The binder covered a helical surface of ENH51_05420, an archaeal DNA-binding protein, where nonpolar side chains lay among glutamines and charged residues.

Target sequence: MDELDALRKKRLAELQAQAGSEQAQAEQVAQAESQIKQILSQILTPESRSRLATIKMAKPEFASQVEMLLIQLVRSGQIQGKISDAQFKALLAKISTPKKDFNIRRV

Starting minibinder, 86 residues: SLADKLEREMKIFDKKLDKLEKSGNPDVKLLVPKMRRNLSRFKKTFKKIPSSSSSKARKTLRELRKNFISYRKSMLKIIKSILKDQ

A model of the two together, with the target as the first chain:
């Protein structure tokens, strides 16, 4: 019973360690999302934030690309205050169009 | 195989994320957890694809790889821009 019992205990410990690692990763994502949300609240109108939240529910990877691009633009100084919802929608259209997304910053 | 290639590409990106997190750049460190979450999503989708050589399985795998490569390229381009400005 000894060897099977040891194997079962080892497997349980491995599953518990995996669950703990997944919980830590989820907490890191939540902290990052909270910080990103605070940054974006300073540059996006409430209408734009609602629009981004809807996109996040339907297309989380695309929303992540949008958030990361906005943070880059803020950090590089290309956005220095609030942008209008019209400007935000134009940005979304550029990201959705592969060739225009490719040419956003390059000569 | 295409499956082996994608798995290798995801492992390389995973290691790159570890390296980027240790870079010390605060903006990069902010973004790495979200990139890991998205990579985990790609890995979960990859594991759901049957190991069969069926036409449907290969098509699904091609689309997944296409989406992963596009995501990786976009993320690395943004990271490069952040590091260049700082």
């Amino acid at each position: 019973m000894d060897e099977l019992d040891a194997l079962r205990k080892k497997r349980l410990a491995e599953l518990q360690a995996q669950a703990g690692s997944e919980q830590a990763q989820a907490e890191q994502v939540a902290q990052a999302e909270s910080q990103i949300k605070q940054i974006l609240s300073q540059i996006l109108t409430p209408e734009s934030r609602s629009r981004l939240a809807t996109i996040k529910m339907a297309k989380p990877e695309f929303a992540s690309q949008v958030e990361m691009l906005l943070i880059q633009l803020v950090r590089s100084g290309q956005i220095q205050g609030k942008i209008s919802d019209a400007q935000f929608k134009a940005l979304l259209a550029k990201i959705s169009t592969p060739k225009k997304d490719f040419n956003i910053r390059r000569v | 195989s295409l499956a082996d290639k994608l798995e290798r590409e995801m492992k390389i990106f995973d290691k790159k994320l570890d390296k980027l997190e240790k870079s010390g750049n605060p903006d990069v460190k902010l973004l790495v957890p979200k990139m890991r979450r998205n990579l985990s999503r790609f890995k979960k989708t990859f594991k759901k694809i049957p190991s069969s050589s069926s036409s449907k399985a290969r098509k699904t795998l091609r689309e997944l790889r296409k989406n992963f490569i596009s995501y990786r390229k976009s993320m690395l381009k943004i990271i490069k821009s952040i590091l260049k400005d700082q």

The binder's second helix ran across target residues including V29, A32, I36 and E61, while its third lay against Q65, M68 and Q72. All structures and effects described here were computed, and none was confirmed by experiment.

## Variant 1: position 34

Mutating K to I at position 34, in the second helix, was predicted to boost binding. The lysine had formed salt bridges with target E33 and E67 and touched I36, but it also sat near the target's positively charged K56. Isoleucine gave up the salt bridges and packed against target A32 and I36, while binder S74 gained a hydrogen bond to target Q65. Nonpolar packing and relief from repulsion probably outweighed the lost charge pairs. This became the current lead.

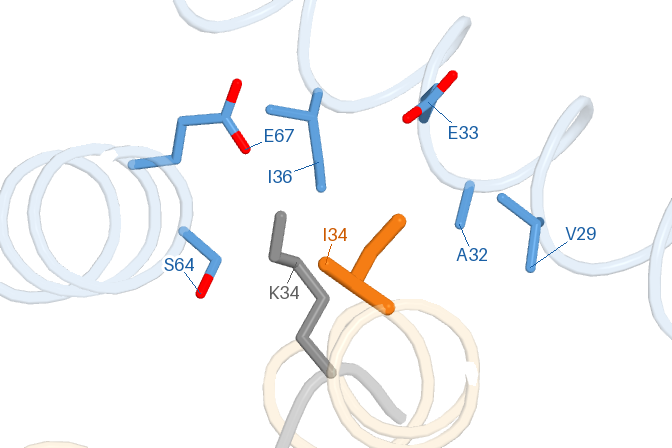
K to I at position 34 near target A32, E33, I36 and E67, with the old side chain gray, the new one orange and target residues blue. The close-ups each come from a single predicted structure, whose polar contacts are dashed; some don't hold up in repeat predictions, and the text doesn't count them.

## Variant 2: positions 27 and 34

Combining D to Y at position 27 with I to N at position 34 was predicted to diminish binding sharply. The model could not place this binder reliably, so its contacts were unknown. Tyrosine could not reproduce the aspartate's salt bridge to target R75, and asparagine was a polar substitute beside target A32 and I36. Either could have been responsible, and neither was kept.

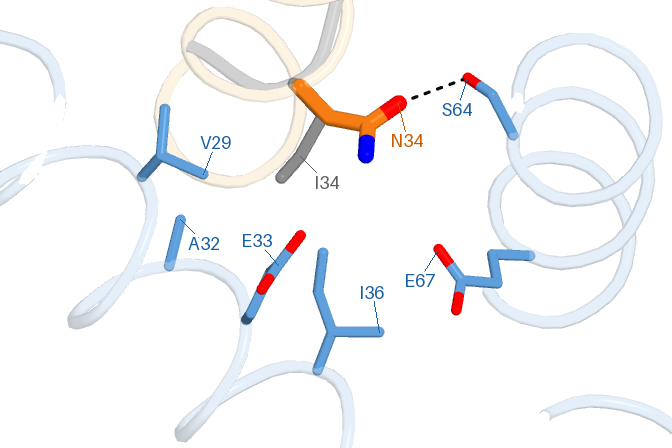
I to N at position 34, with target A32, E33 and I36.

## Variant 3: position 82

A boost in binding was predicted for I to M at position 82, near the end of the third helix. Isoleucine had touched only Q72 on the target, whereas the longer, more flexible methionine also reached I71. Binder L31 gained a contact with target I36 too. The extra nonpolar packing plausibly explained the gain, and M82 joined the current lead.

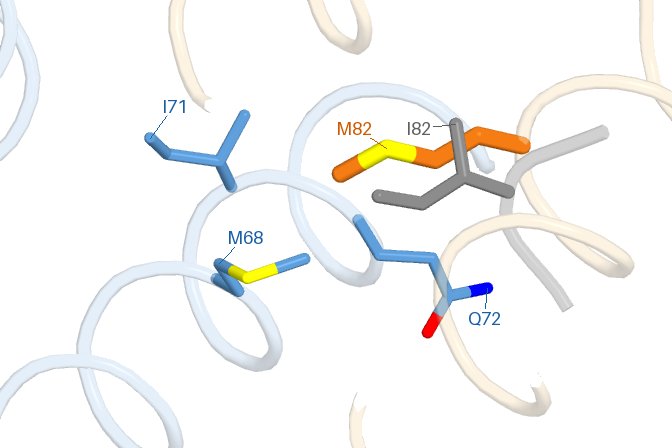
I to M at position 82, with target M68, I71 and Q72.

## Variant 4: positions 31 and 81

Together, L to F at position 31 and S to T at position 81 were predicted to boost binding greatly. Leucine had packed against target I36 and M68, and the broader phenylalanine ring added E67 and I71. Threonine rested on target Q72, as serine had.

Elsewhere, binder R41 gained a salt bridge to target E61, binder Y71 traded its contact with target Q65 for a hydrogen bond to S64, and binder M35 left target M68. Better filling of the nonpolar patch was a plausible explanation, but neither mutation was tested alone. Both entered the current lead.

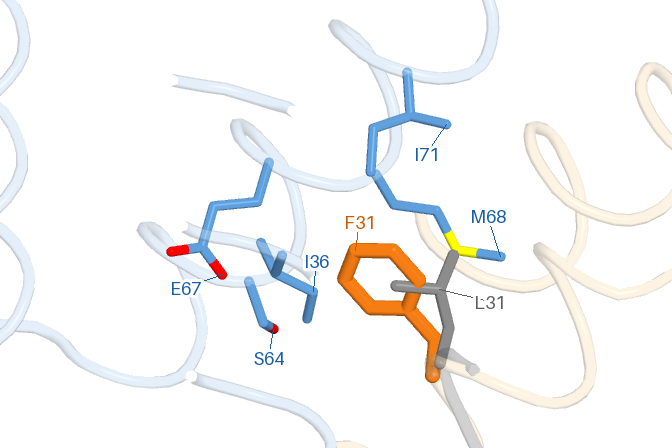
L to F at position 31, with target I36, E67, M68 and I71.

## Variant 5: position 30

With L to Y at position 30, binding was predicted to diminish steeply. Leucine had nestled against target A32, Q35 and I36, but tyrosine touched only Q35. Binder D27 also lost its contact with target I71, and binder I34 with target I36. The large, polar-tipped ring apparently fitted poorly and disturbed its neighbors, so leucine stayed.

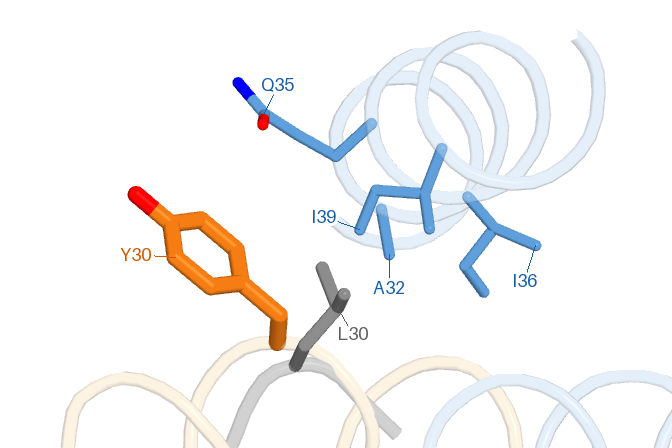
L to Y at position 30, with target A32, Q35, I36 and I39.

## Variant 6: position 75

Changing M to A at position 75 was predicted to diminish binding. From the third helix, methionine had spanned target S64, Q65 and M68, while alanine only grazed the last two. Binder Y71 shifted from target S64 to Q65, and the salt bridge from binder R41 to target E61 disappeared. A methyl group was probably too short to fill the space, and the mutation was dropped.

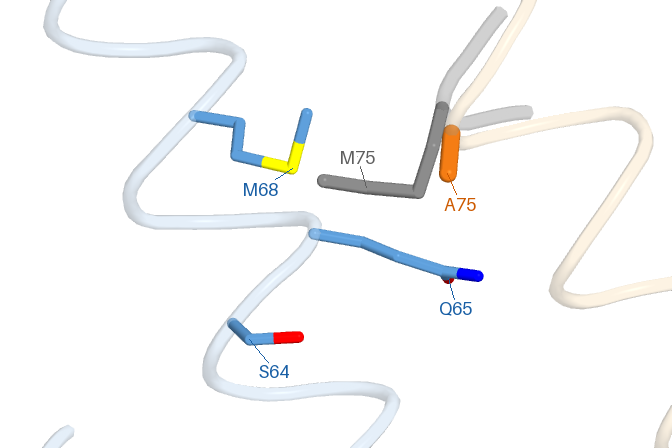
M to A at position 75, with target S64, Q65 and M68.

## Variant 7: positions 30 and 74

The pairing of L to Q at position 30 and S to L at position 74 was predicted to diminish binding severely. No dependable bound arrangement emerged, leaving the cause uncertain. Glutamine put a polar amide where leucine had met target A32 and I36, and the new leucine could not make serine's hydrogen bond to target Q65. The current lead stood.

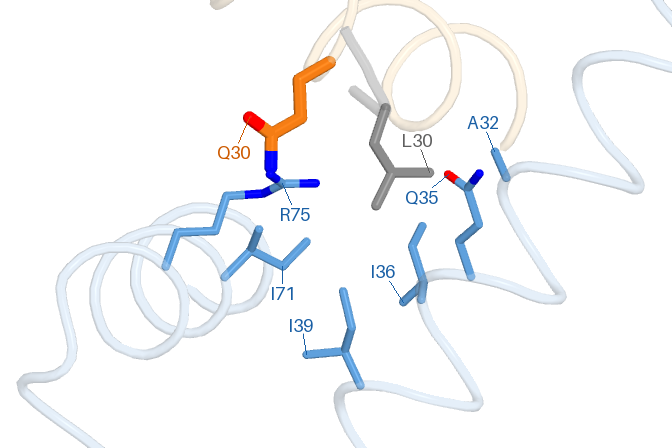
L to Q at position 30, with target A32, Q35 and I36.

## Variant 8: positions 31 and 42

Binding was predicted to diminish when F to W at position 31 accompanied F to N at position 42. Tryptophan retained target I36, E67 and M68 but missed I71. Asparagine made no consistent target contact where phenylalanine had leaned on E61, and binder N38 lost its hold on target E61 and S64. An oversized ring at 31, a missing ring at 42, or both could have been the cause. Both were discarded.

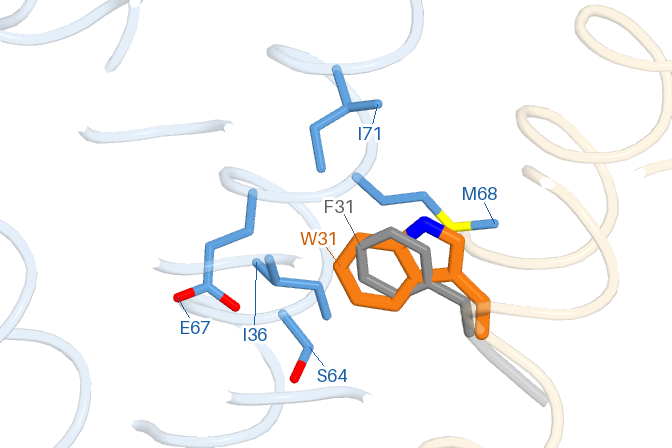
F to W at position 31, with target I36, E67, M68 and I71.

## Variant 9: position 37

Substituting R to Y at position 37 left predicted binding about the same. Tyrosine kept arginine's packing on target V29 but lost its salt bridge to E33, suggesting that this charge pair contributed little. The current lead kept arginine.

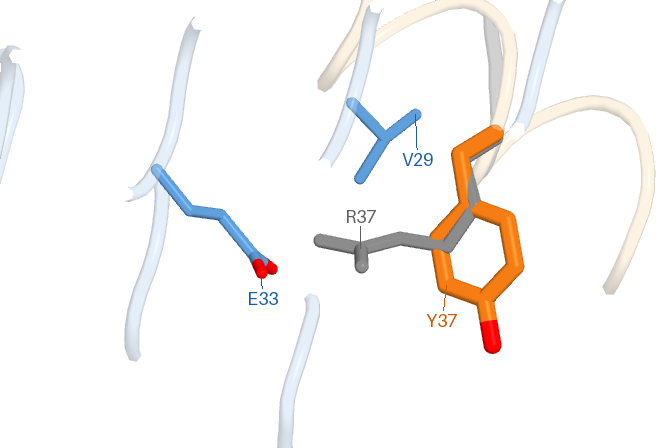
R to Y at position 37, with target V29 and E33.

## Variant 10: position 71

Little difference in binding was predicted for Y to W at position 71, in the third helix. Like tyrosine, tryptophan packed on target E61 and hydrogen-bonded to S64. It added a hydrogen bond to the E61 backbone, with no evident benefit, and was not adopted.

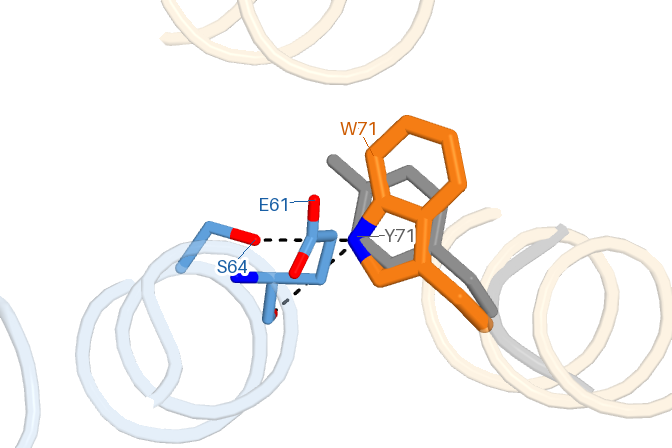
Y to W at position 71, with target E61 and S64.

## Variant 11: position 42

After F to Y at position 42, predicted binding held steady. Either ring lay against target E61, so the added hydroxyl seemed to be tolerated, although binder R41 lost its salt bridge to that glutamate. Phenylalanine remained.

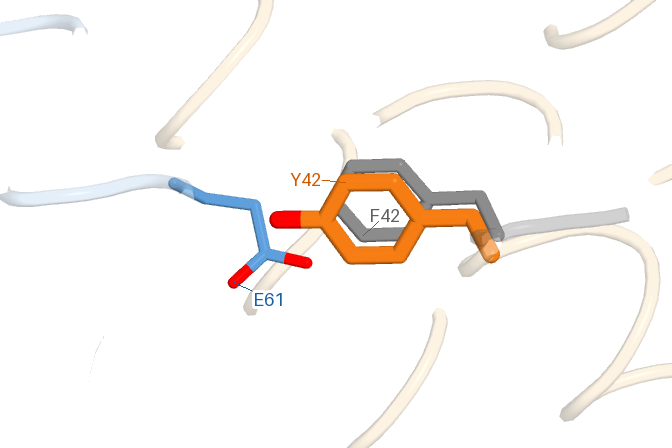
F to Y at position 42, with target E61.

## Variant 12: position 31

The mutation F to P at position 31 was predicted to diminish binding heavily. Of the ring's partners on the target, I36, E67, M68 and I71, proline kept only M68. Binder D27 lost its packing on target I71 and R75 and its salt bridge to R75, gaining a backbone hydrogen bond to that arginine instead. Proline is small and lacks the amide hydrogen used in helical bonding, so it probably both uncovered the patch and distorted the helix. It was not kept.

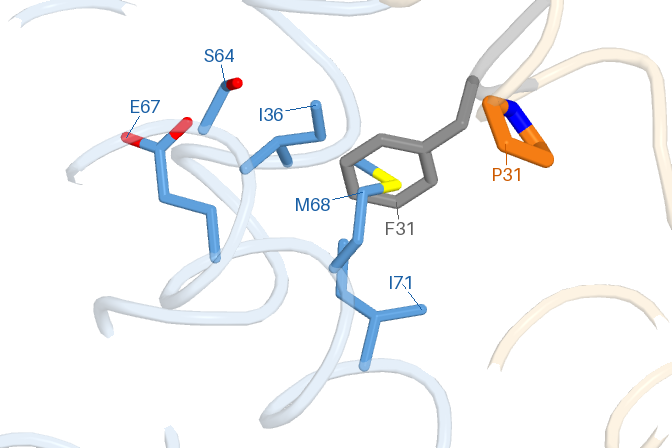
F to P at position 31, with target I36, E67, M68 and I71.

## Variant 13: position 37

Predicted binding hardly moved with R to A at position 37. Alanine only brushed target V29 and could not pair with E33 as arginine had. Taken with the tyrosine result, this suggested that the position bore little load. The current lead was unchanged.

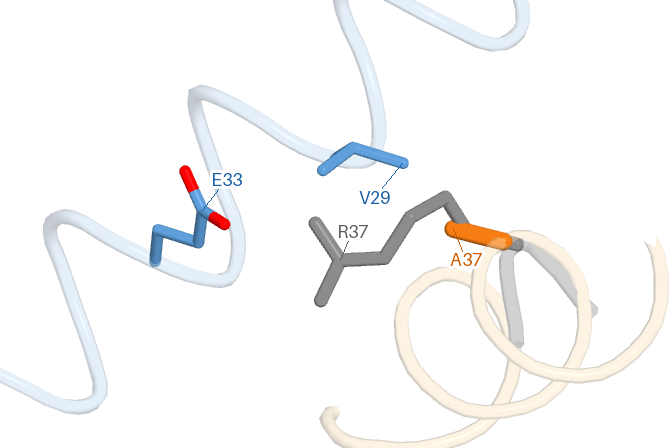
R to A at position 37, with target V29 and E33.

## Variant 14: position 38

For N to G at position 38, the prediction was essentially unchanged binding. Asparagine had packed on target E61 and hydrogen-bonded to S64, whereas glycine scarcely reached E61. Binder F42, Y71 and S74 also lost contacts with target E61, S64 and Q65, respectively. The contacts did not explain why this cost so little. Asparagine was retained.

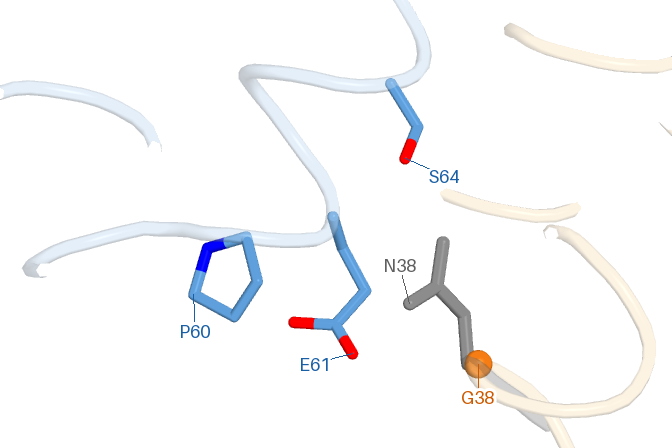
N to G at position 38, with target P60, E61 and S64.

## Variant 15: position 41

Swapping R to K at position 41 had no clear effect on predicted binding. Arginine had packed on target P60 and formed a salt bridge with E61, while lysine made only glancing contact with either. Exposed salt bridges compete with water, which may be why this one proved dispensable. Arginine stayed.

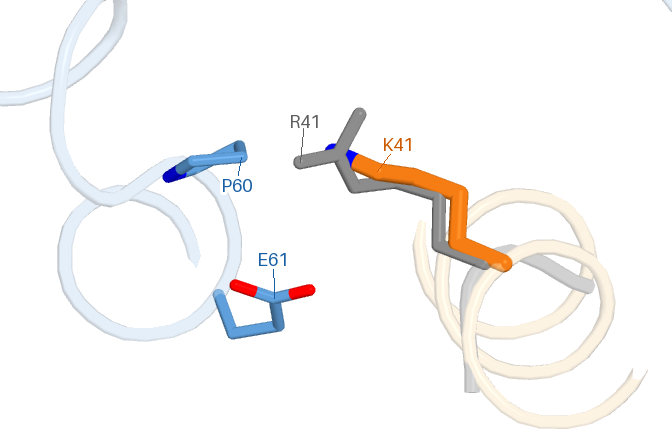
R to K at position 41, with target P60 and E61.

## Variant 16: positions 38 and 81

Joining N to D at position 38 with T to A at position 81 left predicted binding roughly level. Aspartate preserved the packing on target E61 and the hydrogen bond to S64, despite bringing a like charge near E61. Alanine still touched target Q72, and binder Y71 moved from target S64 to Q65. Both sites seemed tolerant, though opposing effects could have canceled. Neither mutation was carried forward.

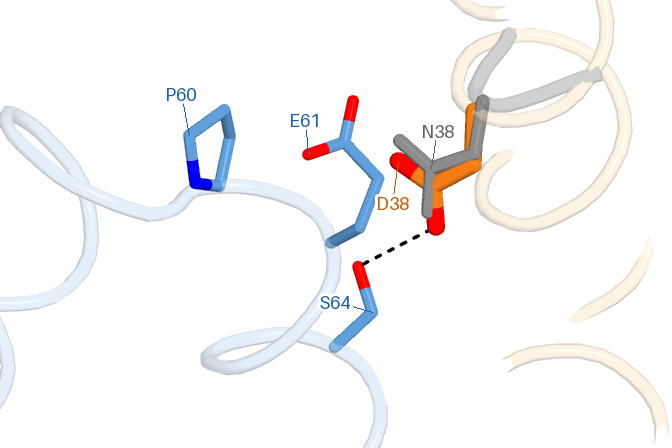
N to D at position 38, with target P60, E61 and S64.

## What the predictions favored

The best design was variant 4, carrying F31, I34, T81 and M82. Its interface was modeled with confidence, and it was predicted to bind far better than the starting design.

Final sequence: SLADKLEREMKIFDKKLDKLEKSGNPDVKLFVPIMRRNLSRFKKTFKKIPSSSSSKARKTLRELRKNFISYRKSMLKIIKTMLKDQ

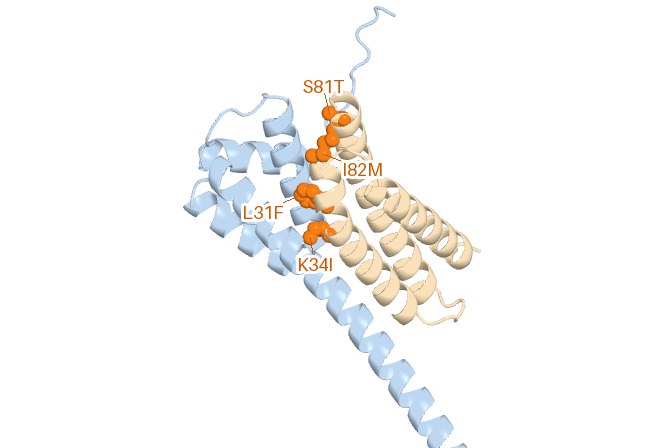
The final complex, with the target pale blue, the binder pale orange and side chains that differ from the start as orange spheres.

The predictions favored well-fitted nonpolar side chains over target A32, I36, M68 and I71. On the binder, that meant leucine at 30, phenylalanine at 31, isoleucine rather than lysine at 34, and the reach of methionine at 75 and 82. Binder positions 37, 38, 41, 42 and 71, facing target V29, E33, P60, E61 and S64, accepted the single mutations tried, even when salt bridges or hydrogen bonds were lost.

The clearest things to avoid were tyrosine at 30, proline at 31 and alanine at 75. Polar amides at 30 or 34, tryptophan at 31, asparagine at 42, and replacing binder D27 or S74 also warranted caution, although these were disfavored only as parts of paired mutations.